A tryptophan, the only one in the target, follows a pair of prolines in a loop at the edge of this binding site. Beside it runs a helix bearing both hydrophobic and acidic side chains. The target is a response regulator from Hyphomicrobiales, possibly a single domain of it, and the binder is a 91-residue helical miniprotein.

Target sequence: MKRILVVEDEPLIAMEVESILEDGGHVVVGVARDADAAFAMAEREKPDAATMDIDLARKTSGLDAAERLYRRLGVRSVFVSSRIDARVIAAAADFEPLGFVSKPPWKTELLAALRKLE

Starting binder: MSIEEQYMVRLEKVAREEVAELKREAREAGAEPPSERAIEAFEEDAVRNALILFRRLWARKGGDWGGYPEAAREVEEHLRRIIRKYFAQPN

Folding the sequences together gives this model.
Amino acid sequence: MKRILVVEDEPLIAMEVESILEDGGHVVVGVARDADAAFAMAEREKPDAATMDIDLARKTSGLDAAERLYRRLGVRSVFVSSRIDARVIAAAADFEPLGFVSKPPWKTELLAALRKLE
Amino acid sequence: MSIEEQYMVRLEKVAREEVAELKREAREAGAEPPSERAIEAFEEDAVRNALILFRRLWARKGGDWGGYPEAAREVEEHLRRIIRKYFAQPN
């Protein structure tokens, strides 16, 4: 069981991610819609990891949010993206990514990525 | 509770919040209330996305696929009903 922060601005996607994580026996400590909310929640809740939508709709970069979480708080992310290509992977490489999964994520992909915390 | 009932409970909360946010954004921008055309566009988009995610939930929970069409119809009808309900409410 791990404590997970969900960073996602699309409510139905966030709901799906929460459902998958709960089905996997994890606890969702919060759902943040942007980088500032994600950082504040992570600072308070001290999650084990985050799921991070790279394309936050409010013109906030999920990669910038993940970098803050990693460098400031040591929180690693599973990146959620509608498009997983070499550019995305390279951009996240320095943040110790737990993995990259499609959007919306499949349960097996998301939970497999989180197993790296074991 | 059934798979669709559990989903509809979560979906109602999300839909209510989304409709309220859309109405707030329109008021803050000084715009008229959303037109019937705008409401219909919002509704169709929400239904499409919710059903895509419902099918994934059904599969994940091991639902009986013979019952899926009926369950999906219930979700769609429920979502359309709550969207129209919340757009019709005064602020």

The binder's first helix sets Tyr7, Arg10, Val14 and Glu18 against the target's Pro11, Leu12, Met15 and Glu22. Its second helix presents Leu53, Arg56, Arg60 and Lys61 to a stretch that includes the target's Glu16, Asp23 and the Trp106 loop. All structures and binding outcomes here are computed estimates, and none has been measured. Every mutation is in the binder, and each mutant is made from and compared with the incumbent, the best design so far.

## Mutant 1: E17F

E17F underperforms the starting design in silico. Glu17, in the binder's first helix, has no stable contact with the target. With phenylalanine there, the complex cannot be modelled reliably, so contacts offer no explanation.

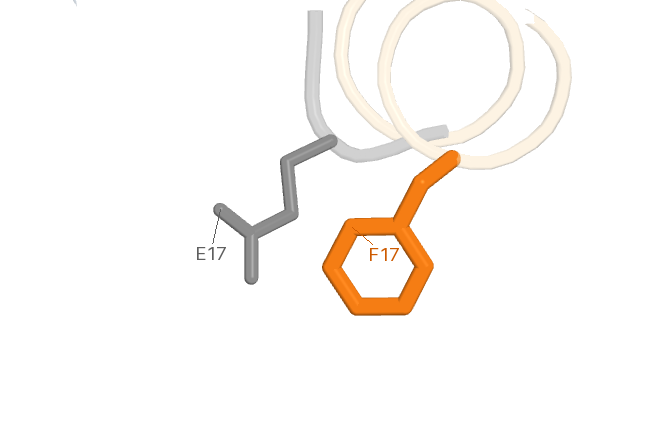
E17F overlaid on the earlier pose, old side chain gray and new orange, with no target residue (blue in these close-ups) near enough to draw. Dashes in these pictures mark polar contacts in a single prediction; some don't hold up in repeat predictions, and the text doesn't count them.

## Mutant 2: E18D and L53I

Together, E18D and L53I are expected to hurt binding. The binder's Glu18 rests on the target's Pro11, while its Leu53 fits against Leu12, Glu16 and Pro104. The mutant has no dependable pose. Either the shorter aspartate or isoleucine's branch near the backbone could spoil the fit.

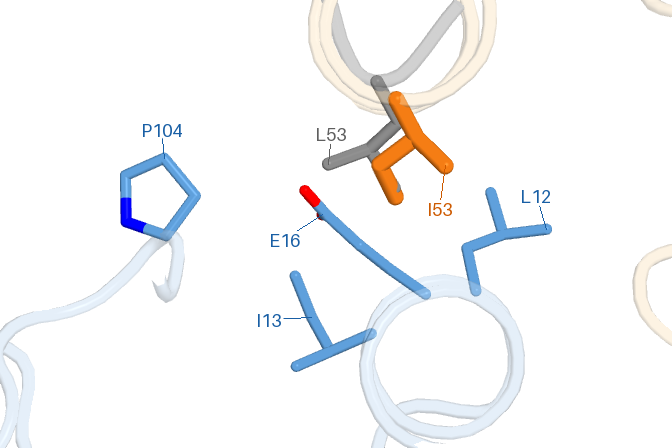
L53I with target Leu12, Ile13, Glu16 and Pro104.

## Mutant 3: L53I and L57I

The pair L53I and L57I is predicted to bind worse. Binder Leu57 only grazes target Ser19, whereas Leu53 is well packed, and the mutant's placement is again uncertain. Suspicion falls on L53I, shared with the previous mutant, but it has not been tested alone.

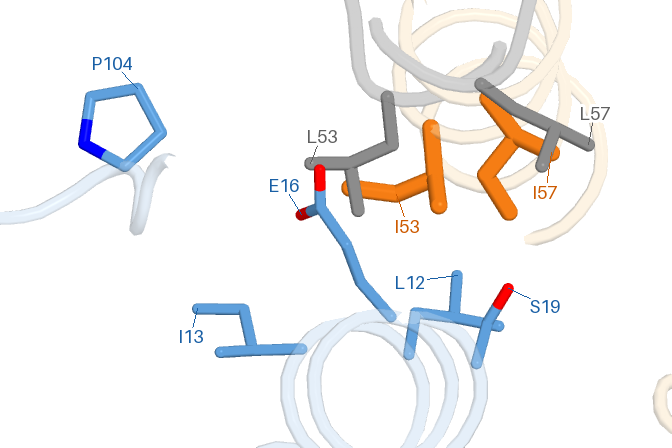
L53I and L57I with target Leu12, Ile13, Glu16, Ser19 and Pro104.

## Mutant 4: L57Y

With L57Y, the binder outperforms the starting design in silico by a wide margin. Like the leucine, the tyrosine just brushes target Ser19. The gains appear on the binder's first helix, where Arg10 now packs against target Ser19 and Leu11 against target Met15. Perhaps the larger ring helps seat both helices. This mutant becomes the incumbent.

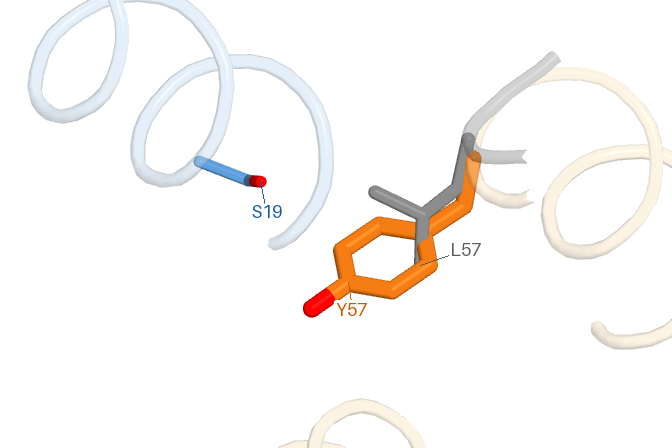
L57Y with target Ser19.

## Mutant 5: E17F

On the new incumbent, E17F leaves predicted binding about the same. Unlike the glutamate, the ring lies against the target's Pro11 and Arg33, and binder Val14 gains contact with target Leu12. However, binder Glu18 loses a salt bridge that it makes with Arg33 in the incumbent. These effects may cancel, and the mutation is not kept.

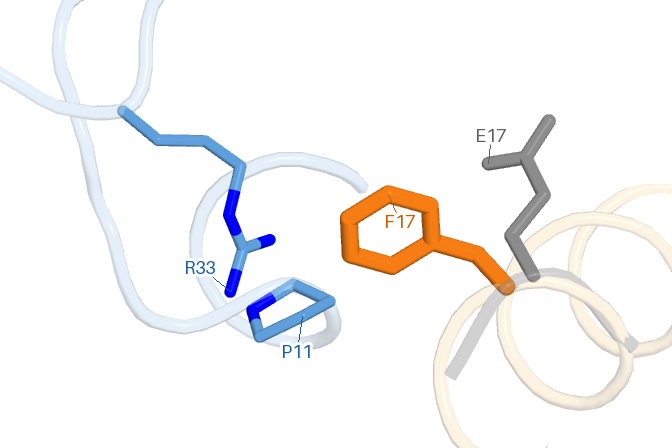
E17F with target Pro11 and Arg33.

## Mutant 6: R60E

R60E is expected to hurt badly. The binder's Arg60 forms salt bridges with the target's Glu16 and Asp23, hydrogen-bonds to Ser19, and packs against Ile20 and Lys107. Glutamate brings negative charge to this acidic patch, and repulsion is a likely reason that no credible pose emerges.

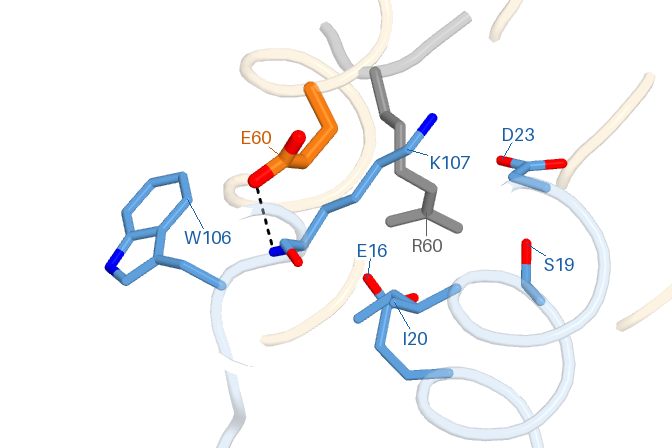
R60E with target Glu16, Ser19, Ile20, Asp23, Trp106 and Lys107.

## Mutant 7: R56G

Predicted binding is far worse with R56G. Binder Arg56 ties the target's helix to its loop: it pairs with Glu16, hydrogen-bonds to the Pro105 backbone, and lies against Pro104 and Trp106. Glycine, lacking a side chain, keeps none of this, and binder Leu53 also loses its hold on Pro104.

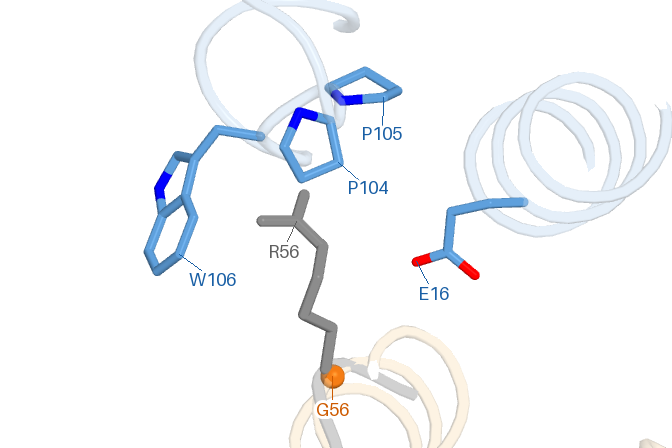
R56G with target Glu16, Pro104, Pro105 and Trp106.

## Mutant 8: R56V

R56V underperforms heavily in silico. Valine only skims the target's Glu16 and Pro104, and binder Leu53 again parts from Pro104. A small hydrophobic group apparently cannot replace arginine's reach, charge and hydrogen bonding.

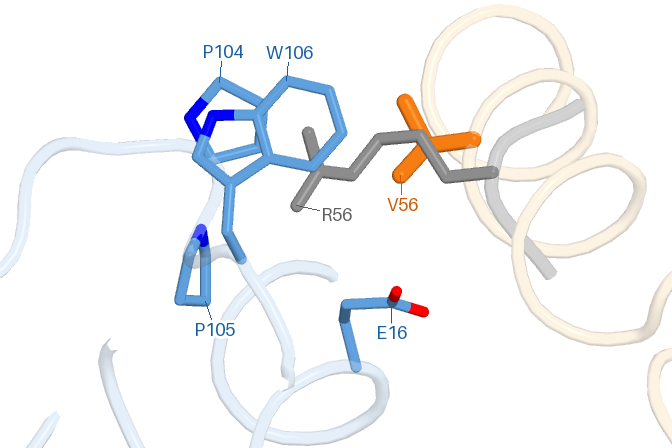
R56V with target Glu16, Pro104, Pro105 and Trp106.

## Mutant 9: L11Q and E18R

Combining L11Q with E18R gives a design predicted to bind much worse. In the incumbent, binder Leu11 covers target Met15, while binder Glu18 touches Pro11 and pairs with Arg33. The mutant cannot be placed with confidence. Glutamine makes a hydrophobic contact polar, and arginine sets like charges together, so either could be responsible.

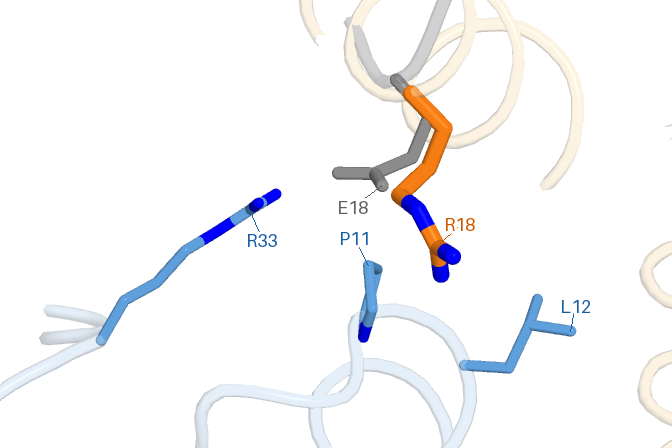
E18R overlaid on the earlier pose, with target Pro11, Leu12 and Arg33.

## Mutant 10: Y7W

Y7W is expected to hurt considerably. Tryptophan still packs against target Met15, as the tyrosine does, but binder Leu11 loses its contact with that methionine. The bulkier ring may crowd a surface that neighbouring side chains must share.

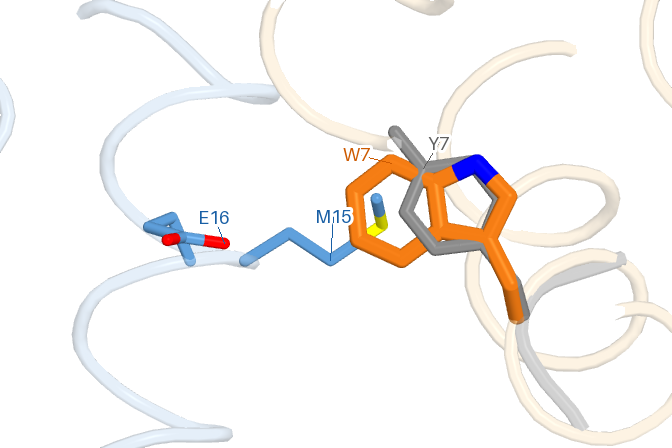
Y7W with target Met15 and Glu16.

## Mutant 11: A46I

The A46I mutant is predicted to bind better. Alanine and isoleucine alike make only glancing contact with target Leu12 from the binder's second helix, yet binder Val14 and Ala50 now pack against that leucine. The added bulk may help organize a hydrophobic pocket around it. A46I joins L57Y in the incumbent.

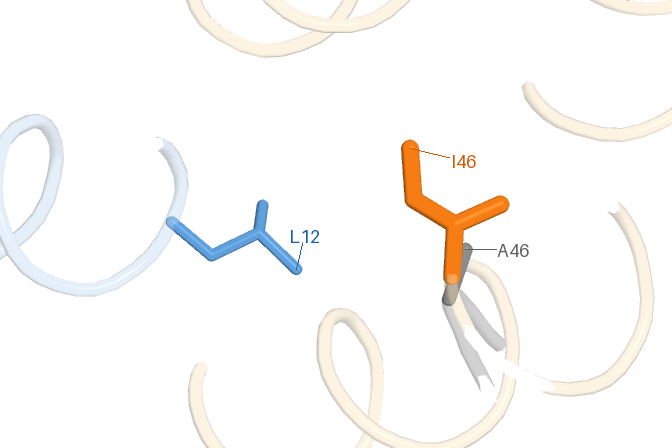
A46I with target Leu12.

## Mutant 12: Y57L

Y57L, which restores the original leucine, strongly underperforms in silico. In this incumbent, Tyr57 packs against target Ser19, which leucine scarcely reaches. Elsewhere, the binder's Arg10 loses its packing with Ser19, Leu53 with Pro104, and Arg56 with Trp106. This supports the idea that the tyrosine steadies the wider interface.

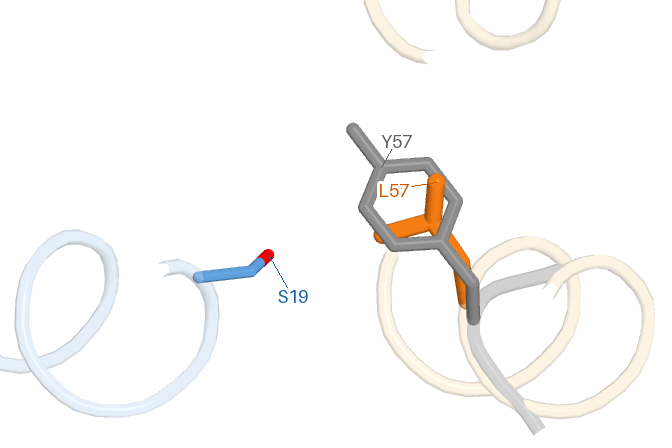
Y57L with target Ser19.

## Mutant 13: L11W

Binding is predicted to be much worse with L11W. Binder Leu11 sits against target Met15, and with tryptophan in its place no trustworthy pose is found. The position may need a hydrophobic side chain of moderate size.

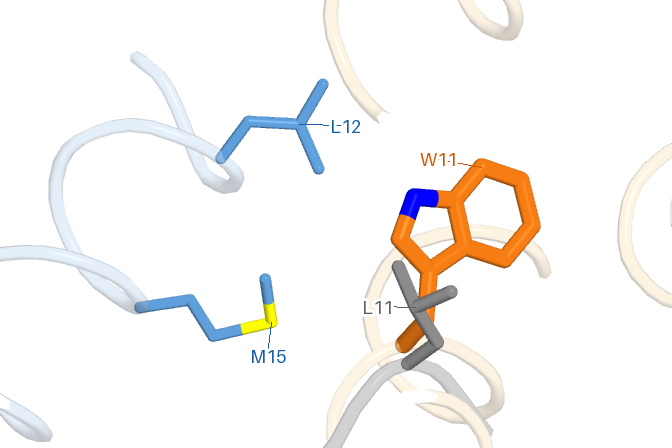
L11W with target Leu12 and Met15.

## Mutant 14: A50T

A50T makes little difference in silico. Binder Ala50 packs against target Leu12, whereas threonine touches it only lightly, and binder Glu17 picks up contact with target Pro11. The trade seems roughly even, and alanine stays.

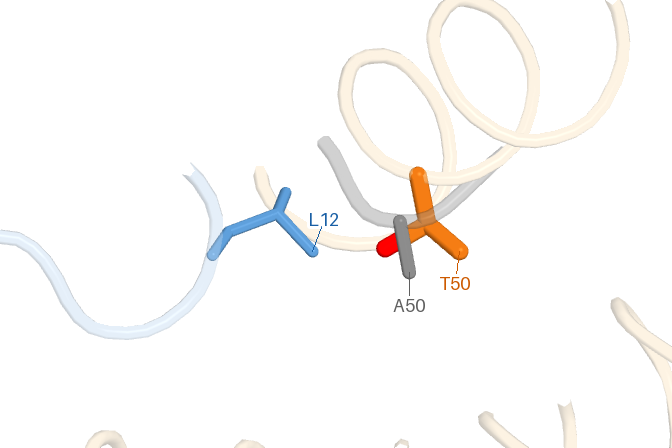
A50T with target Leu12.

## Mutant 15: E17F and F87L

E17F paired with F87L is expected to help. Phe17 packs against the target's Pro11 and Arg33, where the glutamate has no lasting contact. Position 87, in the binder's third helix, has no stable target contact with either side chain. Aromatic packing is an appealing explanation, but E17F alone does not improve earlier incumbents and F87L is untested alone, so neither can take the credit. Both are carried forward.

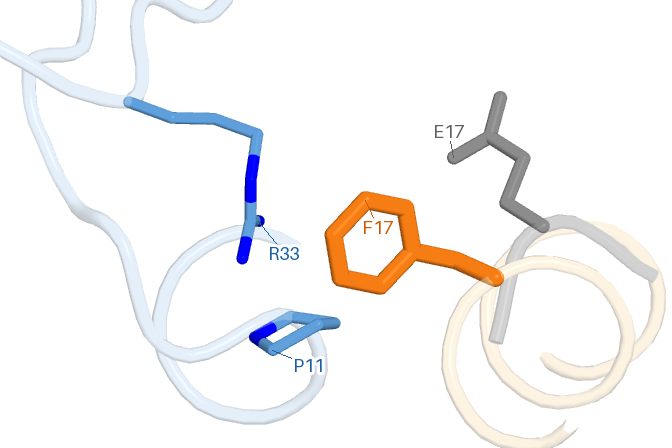
E17F with target Pro11 and Arg33.

## Mutant 16: R56L

R56L falls far below the incumbent in predicted binding. Leucine can form neither arginine's salt bridge with target Glu16 nor its hydrogen bonds to the Pro104 and Pro105 backbone, and the pose becomes unreliable. As with glycine and valine, the missing length and polar head are the probable cause.

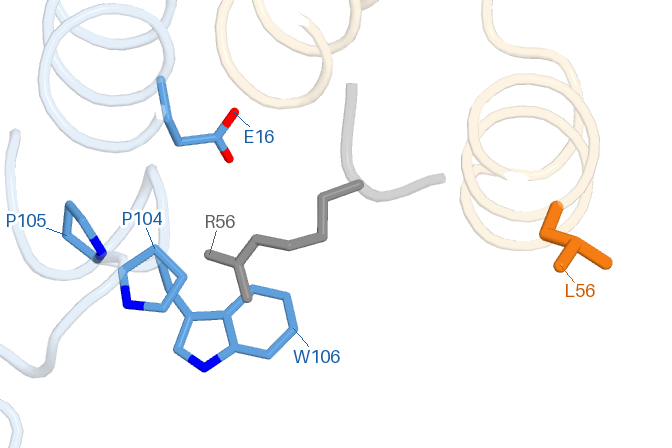
R56L overlaid on the earlier pose, with target Glu16, Pro104, Pro105 and Trp106.

## What the predictions favor

The best design is mutant 15, carrying E17F, A46I, L57Y and F87L. Its interface is confidently modelled, and it is predicted to bind far better than the starting design.

Final binder: MSIEEQYMVRLEKVARFEVAELKREAREAGAEPPSERAIEAFEEDIVRNALILFRRYWARKGGDWGGYPEAAREVEEHLRRIIRKYLAQPN

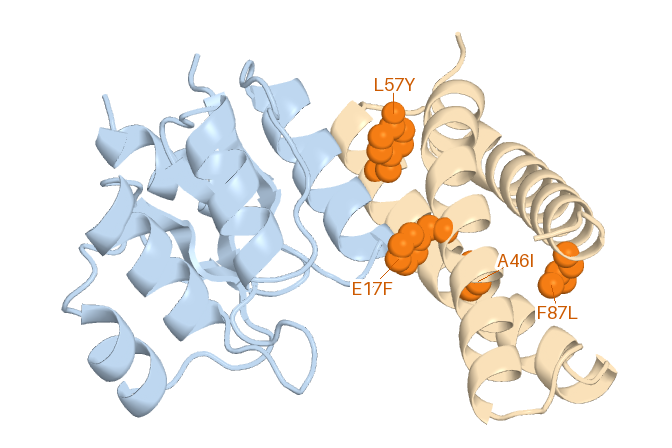
The final complex, target pale blue and binder pale orange, with side chains that differ from the start shown as orange spheres.

The predictions favor long, positively charged side chains facing the target's acidic helix. Binder Arg56 links Glu16 to the Trp106 loop, and Arg60 spans Glu16 and Asp23. Binder Lys61 and Arg10 add salt bridges with Asp23 and Glu22, though neither is tested by mutation.

They also favor closely fitted hydrophobic packing. The binder's Tyr7 and Leu11 share target Met15, while its Val14, Ala50 and Leu53 surround target Leu12. Tyrosine at 57 and isoleucine at 46 appear to work largely by improving other residues' contacts. Phenylalanine at 17 can cover the target's Pro11 and Arg33, although its own benefit is unproven.

The changes to avoid, by these predictions, are glycine or aliphatic side chains at binder position 56, negative charge at 60, tryptophan at 7 or 11, and a return to leucine at 57. Changes to binder Glu18 and Leu53 call for caution, on the weaker evidence of double mutants.